# Side-chain chemistry at the interface of a minibinder and a TIGR03067 domain

The target is a TIGR03067 domain-containing protein from Planctomycetaceae, and the sequence used may represent only one of its domains. Its binding site is a patch of largely hydrophobic and aromatic strand residues, bordered by loops that mix nonpolar, polar and charged groups. All structures and binding effects described here are computed predictions, not measurements.

Target sequence: MLLAALAGLLAISWPLEATETDLTRVTGTWSIDSATVDVHRTDVLPYKNYLVRIDGNIVRIEKPDSGLPVATFGLRLRPGRKLDDPIQFDLYDADNKHVYQGIYRLNGAQLELAVAPFGKTAVDDNRPKDFRPRAGQGITLVRLHWVRG

Starting binder sequence: MKSLKELLKEMKSADNEKEFRKAVKKLTKQIKKEVKEGNLKEVKKYLPAILFSLDFREIGFGSSPELEKDVEELRKLIKKYEKQ

The predicted pose of the binder on its target:
């Protein structure tokens, strides 16, 4: 019951704690370093240096110079089931009728997102499995760096 | 004829490829019309949001040749007028 039982209890409670901690860590302003999509028509999306403001349950994407908003999404973080699972998030659009399923990871001041295309319904089977580019899957991969809180 | 704002909302609300393509074609036509009428400054206000929604939402409808053609026509038009 010693360390093994404590590790088991920590593993059970870790997803809830990680979700709150991760929301705090992602809240703030990020700058896009690169954005790509895994469909053949456009390999690189022209959003380098766009700002991504994450504020509680909202994500705003803004042009870097003018601050002109170009998109707003609802945000919900979802804990992974295991400690090494990618942390999940969902973006909500169109009055919450459309859901984009994603995963993210933090590496110091760097944030990586993998976002699936939206489904016709909010079905959980579209979620990206990793951050590897794979042609034909329509996954959007975004790398960002921290700007400020 | 609907405004660019209304047509952008139509594209963002599309639930299937047919609706999305219809909105994309309407946006292409309306942008051309507004520019021909001398309204480039007003058109330019909407182009960043139209382009973002176009790029982000097209992915969800697959890659049919007809969709790709309609999307690329609008994308080229947006890029042309952003630079003017």
């Amino acid at each position: 019951m010693l360390l093994a039982a404590l590790a088991g209890l920590l593993a059970i409670s870790w997803p809830l704690e990680a979700t709150e901690t991760d929301l705090t860590r992602v809240t703030g302003t990020w700058s896009i370093d690169s954005a790509t999509v895994d469909v053949h028509r456009t390999d690189v999306l022209p959003y380098k240096n766009y700002l991504v403001r994450i504020d509680g349950n909202i994500v705003r994407i803004e042009k870097p110079d003018s601050g002109l908003p170009v998109a707003t999404f609802g945000l919900r973080l979802r804990p992974g089931r295991k400690l090494d699972d990618p942390i999940q998030f969902d973006l909500y659009d169109a009055d919450n009728k459309h859901v984009y399923q994603g995963i993210y990871r933090l590496n110091g001041a760097q944030l990586e997102l993998a976002v699936a295309p939206f489904g016709k319904t909010a079905v959980d089977d579209n979620r990206p499995k990793d951050f590897r580019p794979r042609a034909g899957q329509g996954i959007t991969l975004v790398r960002l760096h921290w700007v400020r809180g | 004829m609907k405004s660019l704002k209304e047509l952008l909302k139509e594209m963002k609300s599309a639930d299937n490829e047919k609706e999305f393509r219809k909105a994309v074609k309407k946006l292409t036509k309306q942008i051309k019309k507004e520019v021909k009428e001398g309204n480039l400054k007003e058109v330019k206000k909407y182009l960043p949001a139209i382009l973002f929604s176009l790029d982000f939402r097209e992915i969800g409808f697959g890659s049919s040749p007809e969709l790709e053609k309609d999307v690329e026509e609008l994308r080229k038009l947006i890029k042309k007028y952003e630079k003017q």

The 84-residue binder meets the site mainly through helix 3. Its F52 lies against target Y47, I61, V70, A71 and F73, with F56 and I59 making further hydrophobic contacts. Each trial edits the best design so far, called the template, and is compared with it.

## Helix 3 and the aromatic residues of the site

The first trial changes D to L at position 55, where the aspartate rests against target Y47 and hydrogen-bonds to it. The predicted effect is negative, and the edit is dropped. No reliable pose emerges, perhaps because leucine gives up the hydrogen bond without enough packing in return.

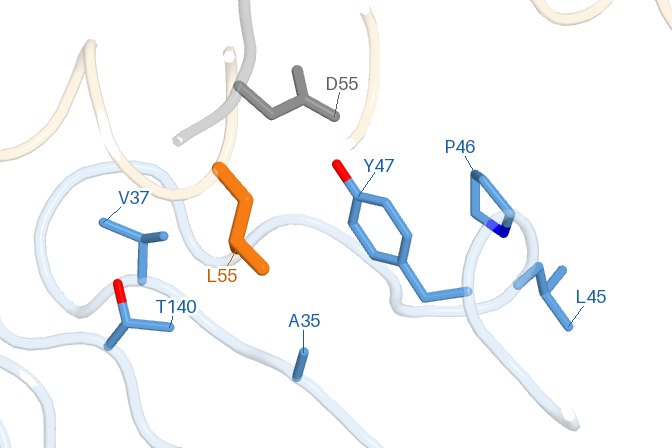
D to L at position 55 near target L45, P46 and Y47, with the old side chain gray, the new one orange and target residues blue. In every panel, a dashed line is a polar contact in that particular model; the description keeps to bonds found in a majority of the models.

The next trial combines A to R at position 14, D to R at position 55 and R to L at position 57. Binder A14 grazes target H98 and F118, D55 bonds to target Y47, and R57 hydrogen-bonds to target H98 and Y100 while touching F118. The predicted effect is strongly negative, so the template stands. The binder cannot be placed with confidence; lost polar anchors may contribute, but no edit is isolated.

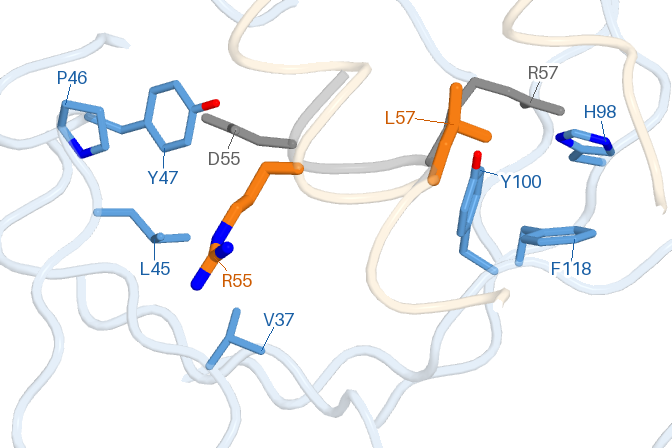
D to R at position 55 and R to L at position 57, with target Y47, H98, Y100 and F118.

Binder F61, which lies against target F118, is then changed from F to W. The predicted effect is neutral, and phenylalanine stays. Tryptophan finds no stable partner, and binder R57 also leaves target F118, suggesting that these contacts contribute little here.

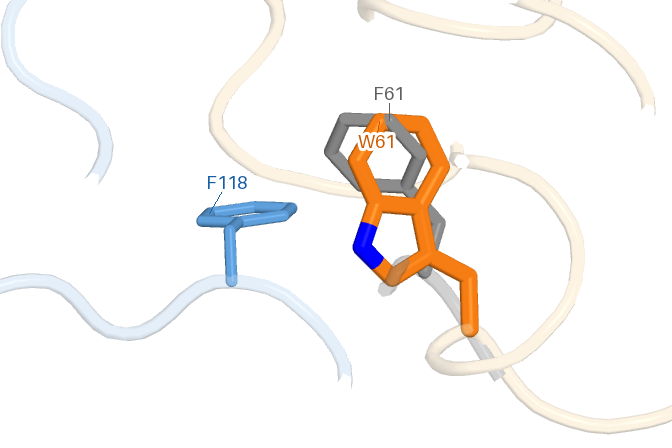
F to W at position 61, with target F118.

On helix 4, E to F at position 68 replaces a glutamate with no persistent target contact. Again the predicted effect is neutral, and the edit is not retained. The ring also fails to engage the target, so it presumably has no surface to bury.

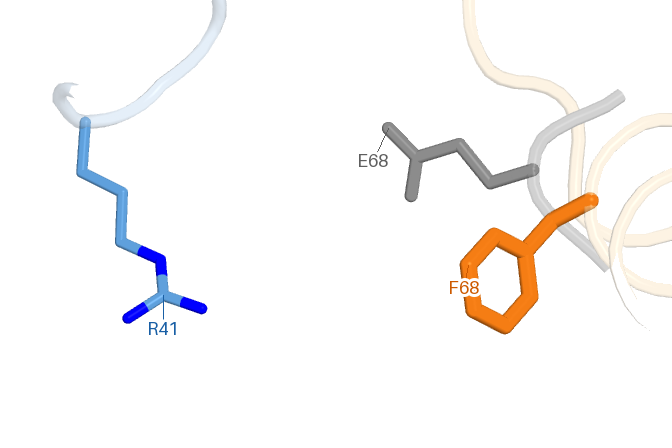
E to F at position 68, with target R41.

Back on helix 3, F to M at position 56 replaces a ring resting on target F73 and Y100. The predicted effect is positive, and this design becomes the template. Methionine keeps only the Y100 contact, and binder R57 loses its hydrogen bond to that tyrosine. The contacts do not explain the gain, though a flexible side chain may fit more easily than a rigid ring.

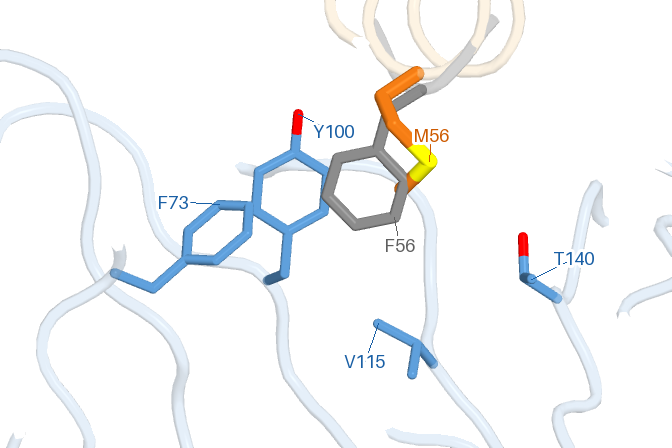
F to M at position 56, with target F73, Y100, V115 and T140.

## Helix 1 and the target loop around N96

At the end of helix 1, S to R at position 13 lengthens a residue that only brushes target H98. This has a positive predicted effect and is carried forward. Arginine lies against target N96, probably because it has the reach that serine lacks. Its charge may also suit a loop containing target D93 and D95.

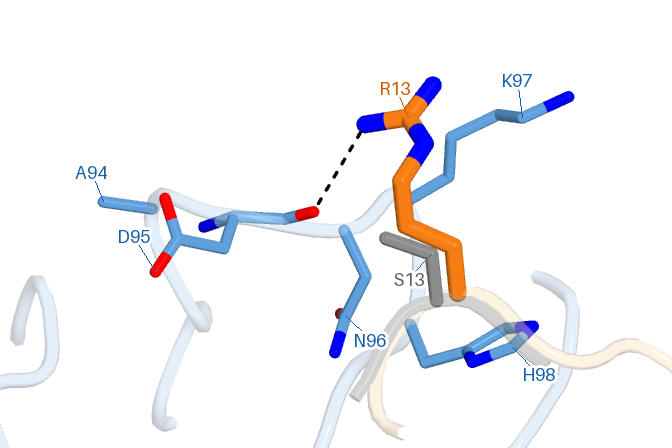
S to R at position 13, with target D95, N96, K97 and H98.

The following trial makes R to D at position 13, R to A at position 57 and I to G at position 59. Beforehand, R13 touches target N96, R57 bonds to target H98 and touches F118, and I59 covers target V37, P117 and G138. The predicted effect is negative, and the set is discarded. Binder D13 meets target K97 and forms a backbone hydrogen bond with H98, but A57 retains only target F118, G59 makes glancing contacts, and A49 leaves target V70. The lost side-chain interactions plausibly outweigh the new ones.

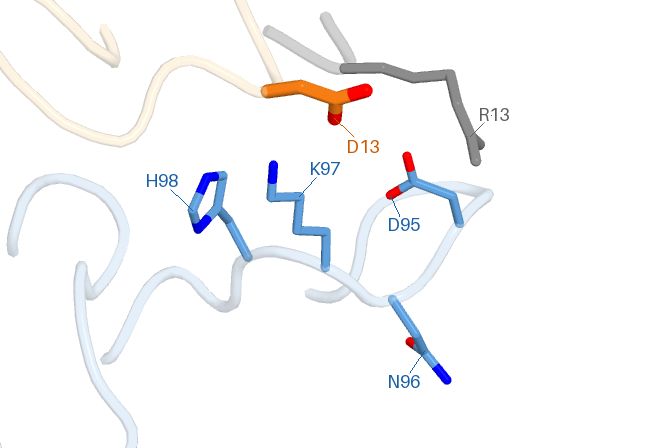
R to D at position 13, with target D95, N96, K97 and H98.

Another trial joins R to K at position 13, L to F at position 51, D to L at position 55 and E to R at position 82. Binder R13 touches target N96 and D55 bonds to target Y47, while L51 and E82 just reach target Y47 and K63, respectively. A large negative effect is predicted, leaving the template unchanged. No dependable pose results. Leucine at position 55 was unfavorable alone and may contribute here, but the other edits cannot be judged separately.

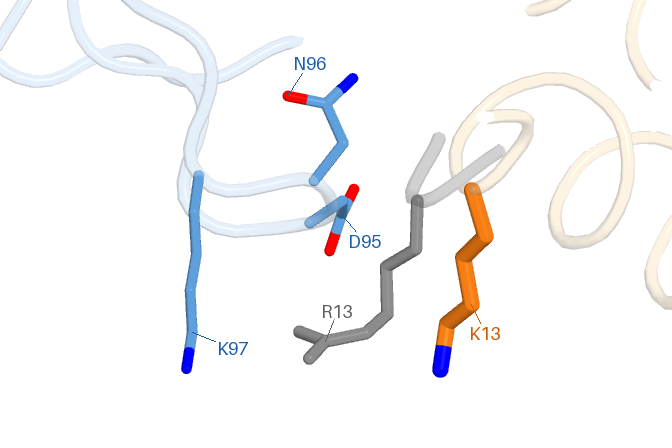
R to K at position 13, with target D95, N96 and K97.

## The binding face of helix 3 and its surroundings

The next edits are L to F at position 51, D to F at position 55, I to P at position 59 and F to Y at position 61. Binder L51 skims target Y47, D55 bonds to it, I59 covers target V37, P117 and G138, and F61 meets target F118. Together they have a positive predicted effect, and all enter the template.

The pose shifts: binder F51 lies on target L45, P46 and Y47, and F55 on target A35, T36, V37 and T140. Binder P59 retains target V37 and G138, and Y61 retains target F118. Broader aromatic packing may compensate for the lost hydrogen bond at position 55, although the credit belongs to the set.

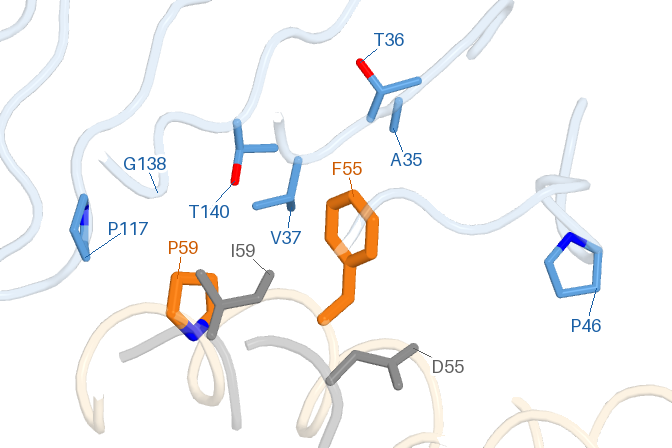
I to P at position 59 and D to F at position 55, with target A35, T36, V37, G138 and T140.

In this pose, binder R57 forms salt bridges with target D93 and D95, S63 grazes target H40, and K69 has no lasting contact. A trial changes R to L at position 57, S to K at position 63 and K to E at position 69. The predicted effect is neutral, and none is kept. Leucine touches the target only lightly and E69 remains free. New salt bridges, from binder K63 to target D38 and binder K12 to target D95, may offset those lost.

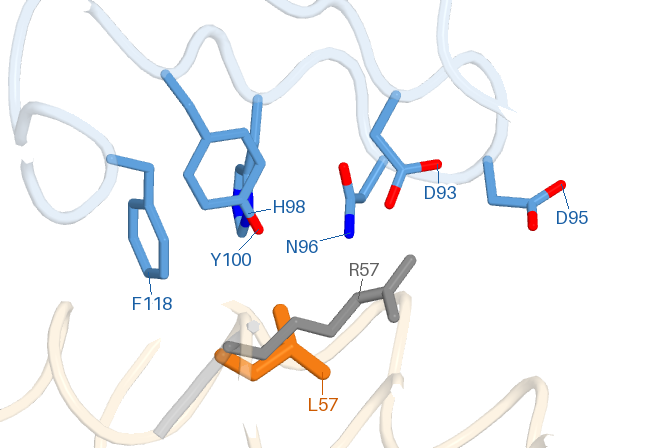
R to L at position 57, with target D93, D95, H98 and Y100.

S to K at position 63 is then tried alone, replacing the serine beside target H40. With a neutral predicted effect, it too is set aside. Lysine hydrogen-bonds to the backbone of target G136, but binder F51 loses target L45 and P46, so the changes may cancel.

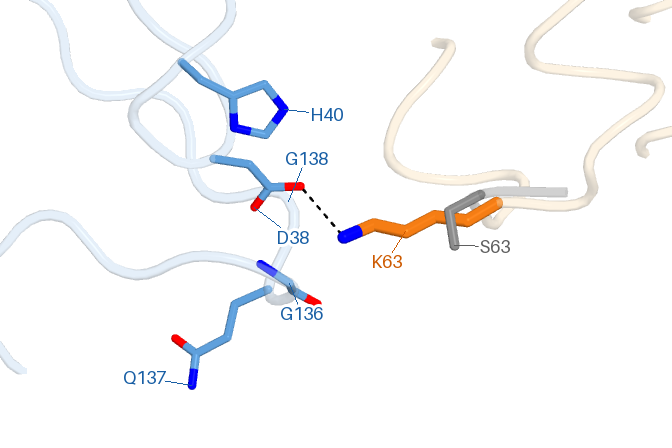
S to K at position 63, with target D38, H40 and G136.

The next trial makes M to S at position 1, P to K at position 65 and K to E at position 79. Only K79 has a steady partner, through a salt bridge with target D43. The predicted effect is positive, and the template takes all three edits. None of the new residues holds a target contact, yet the pose shifts: binder R13 meets target D95, P48 forms a backbone hydrogen bond with target Y47, and A49 regains target V70. Any benefit therefore seems indirect, and its source is unresolved.

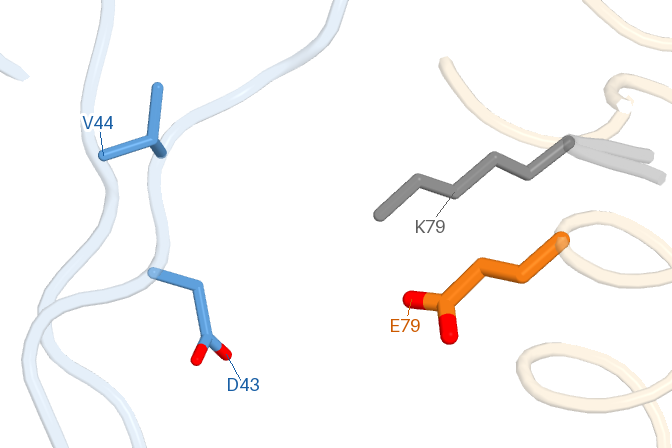
K to E at position 79, with target D43 and V44.

S to K at position 53 alters a helix 3 residue with no regular target contact. The predicted effect is sharply negative, and serine remains. No credible pose is found. The contacts offer no explanation, but a long, charged side chain may be hard to accommodate beside binder F52.

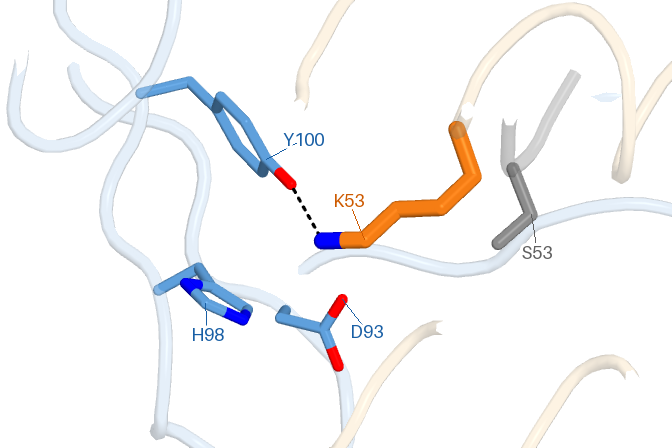
S to K at position 53, with target D93, H98 and Y100.

## The flanking loops of the site

Binder K12 rests on target D95 and makes a backbone hydrogen bond with N96. Changing K to T at position 12 has a large negative predicted effect, and lysine is retained. The binder adopts a different pose, with T12 against target F118. Lysine's length and charge probably help to hold helix 1 against the acidic loop.

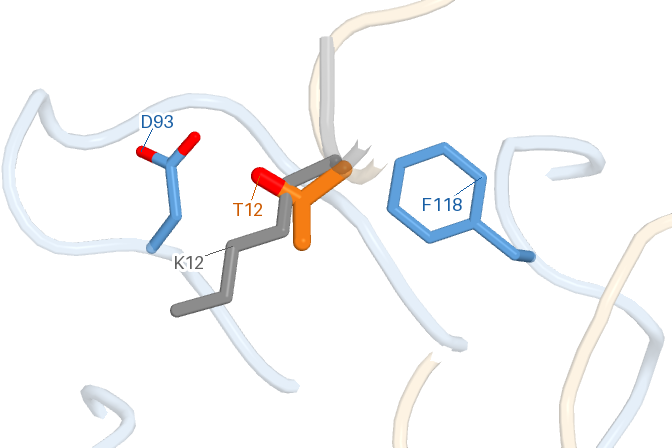
K to T at position 12, with target D93 and F118.

Across the site, G to A at position 60, Y to S at position 61 and E to A at position 68 are made together. Binder G60 has a backbone hydrogen bond with target K120, Y61 touches target F118, and E68 now touches target H40. The predicted effect is strongly negative, and the edits are abandoned. In a shifted pose, A60 only skims target G136, Q137 and G138, while S61 and A68 lack stable contacts. Losing these peripheral holds together may be more than the interface tolerates.

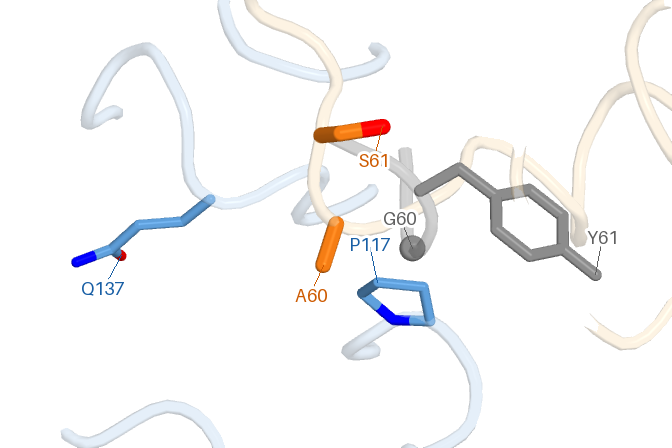
Y to S at position 61 and G to A at position 60, with target P117 and Q137.

## The hydrophobic center around target F73

One trial combines P to V at position 48, F to V at position 52, F to Y at position 55 and R to Y at position 57. Binder P48 contacts target Y47 and Y50, and F52 spans target Y47, I61, V70, A71 and F73. Binder F55 now rests on target L45 and Y47, and R57 pairs with target D93. The predicted effect is large and negative, so the template holds. No convincing pose remains. Valine may underfill the central patch, though the other edits confound this reading.

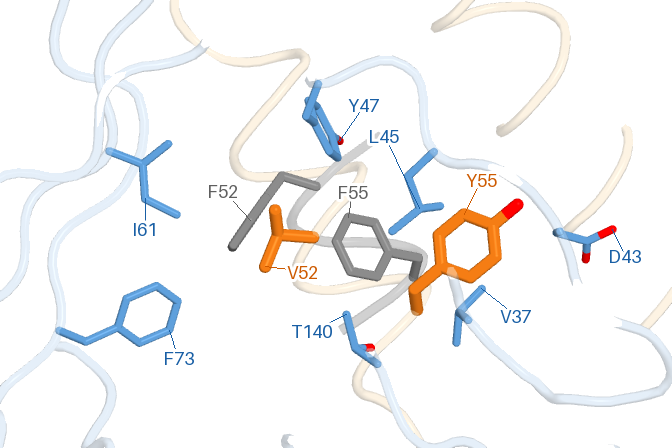
F to V at position 52 and F to Y at position 55, with target L45, Y47, I61 and F73.

Another makes K to R at position 12, A to M at position 49, F to H at position 52 and F to M at position 55. Binder K12 contacts target D95 and N96, A49 touches target V70, F52 covers the central patch, and F55 meets target L45 and Y47. Here too the predicted effect is strongly negative, and nothing is adopted. The pose is uncertain; polar histidine may suit the hydrophobic patch poorly, but it is not tested alone.

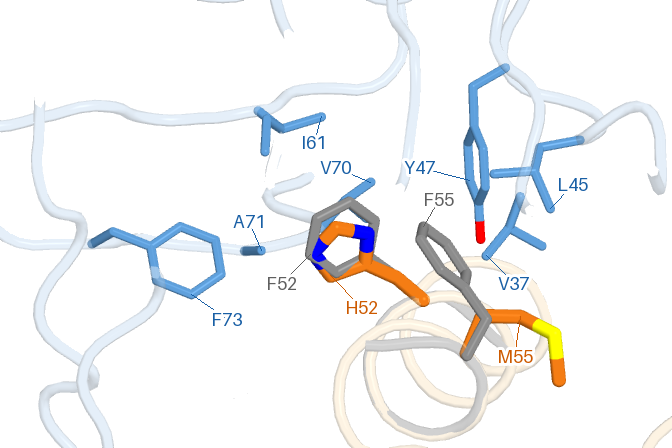
F to H at position 52 and F to M at position 55, with target L45, Y47, V70 and F73.

A further trial joins K to R at position 12, R to Y at position 13, A to V at position 49 and F to W at position 52. Binder K12 and R13 both touch target D95, while A49 and F52 share target V70. A strongly negative effect is predicted, and the template is kept. The binder again has no reliable placement. Larger residues at positions 49 and 52 could crowd the center, although the helix 1 edits may also matter.

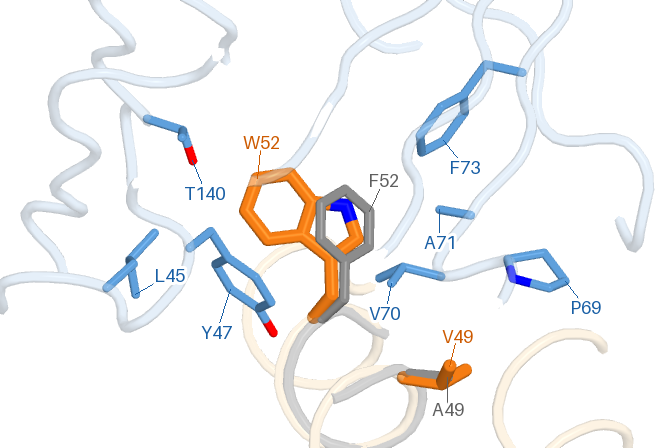
F to W at position 52 and A to V at position 49, with target Y47, V70, A71 and F73.

## The interface as a whole

The best design is the template established by the edits at positions 1, 65 and 79. It also carries R13, F51, F55, M56, P59 and Y61. Its modelled interface is confident, and its predicted binding is far better than that of the starting design.

Final binder sequence: SKSLKELLKEMKRADNEKEFRKAVKKLTKQIKKEVKEGNLKEVKKYLPAIFFSLFMREPGYGSSKELEKDVEELRKLIEKYEKQ

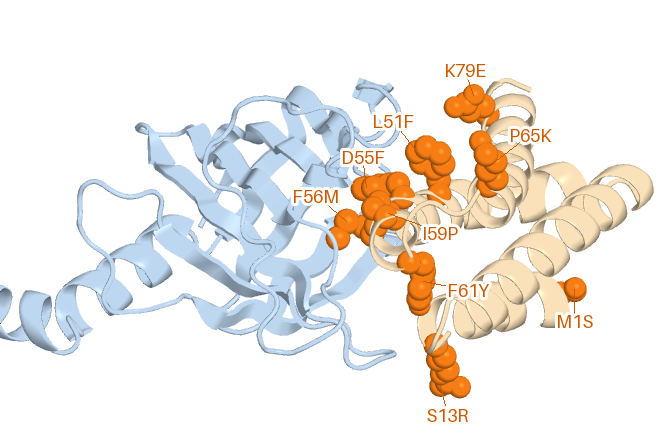
The final complex, with the target pale blue, the binder pale orange and side chains that differ from the start as orange spheres.

The predictions favor a hydrophobic face on helix 3. Binder F52 covers the strand patch around target I61, V70 and F73, with a small A49 beside it and a flexible M56 against target F73 and Y100. Aromatic F51 and F55 cover target L45 and Y47, while P59 and Y61 meet target P117 and F118, although these four were adopted only together. Long, basic side chains are favored at binder positions 12 and 13, facing target D95. Binder R57 pairs with target D93, but its loss was tolerated alongside other edits.

The predictions argue against threonine at position 12, lysine at position 53 and, at least in the starting design, leucine at position 55. They also discourage replacing F52 or changing G60, Y61 and E68 together, though that evidence comes only from combined edits.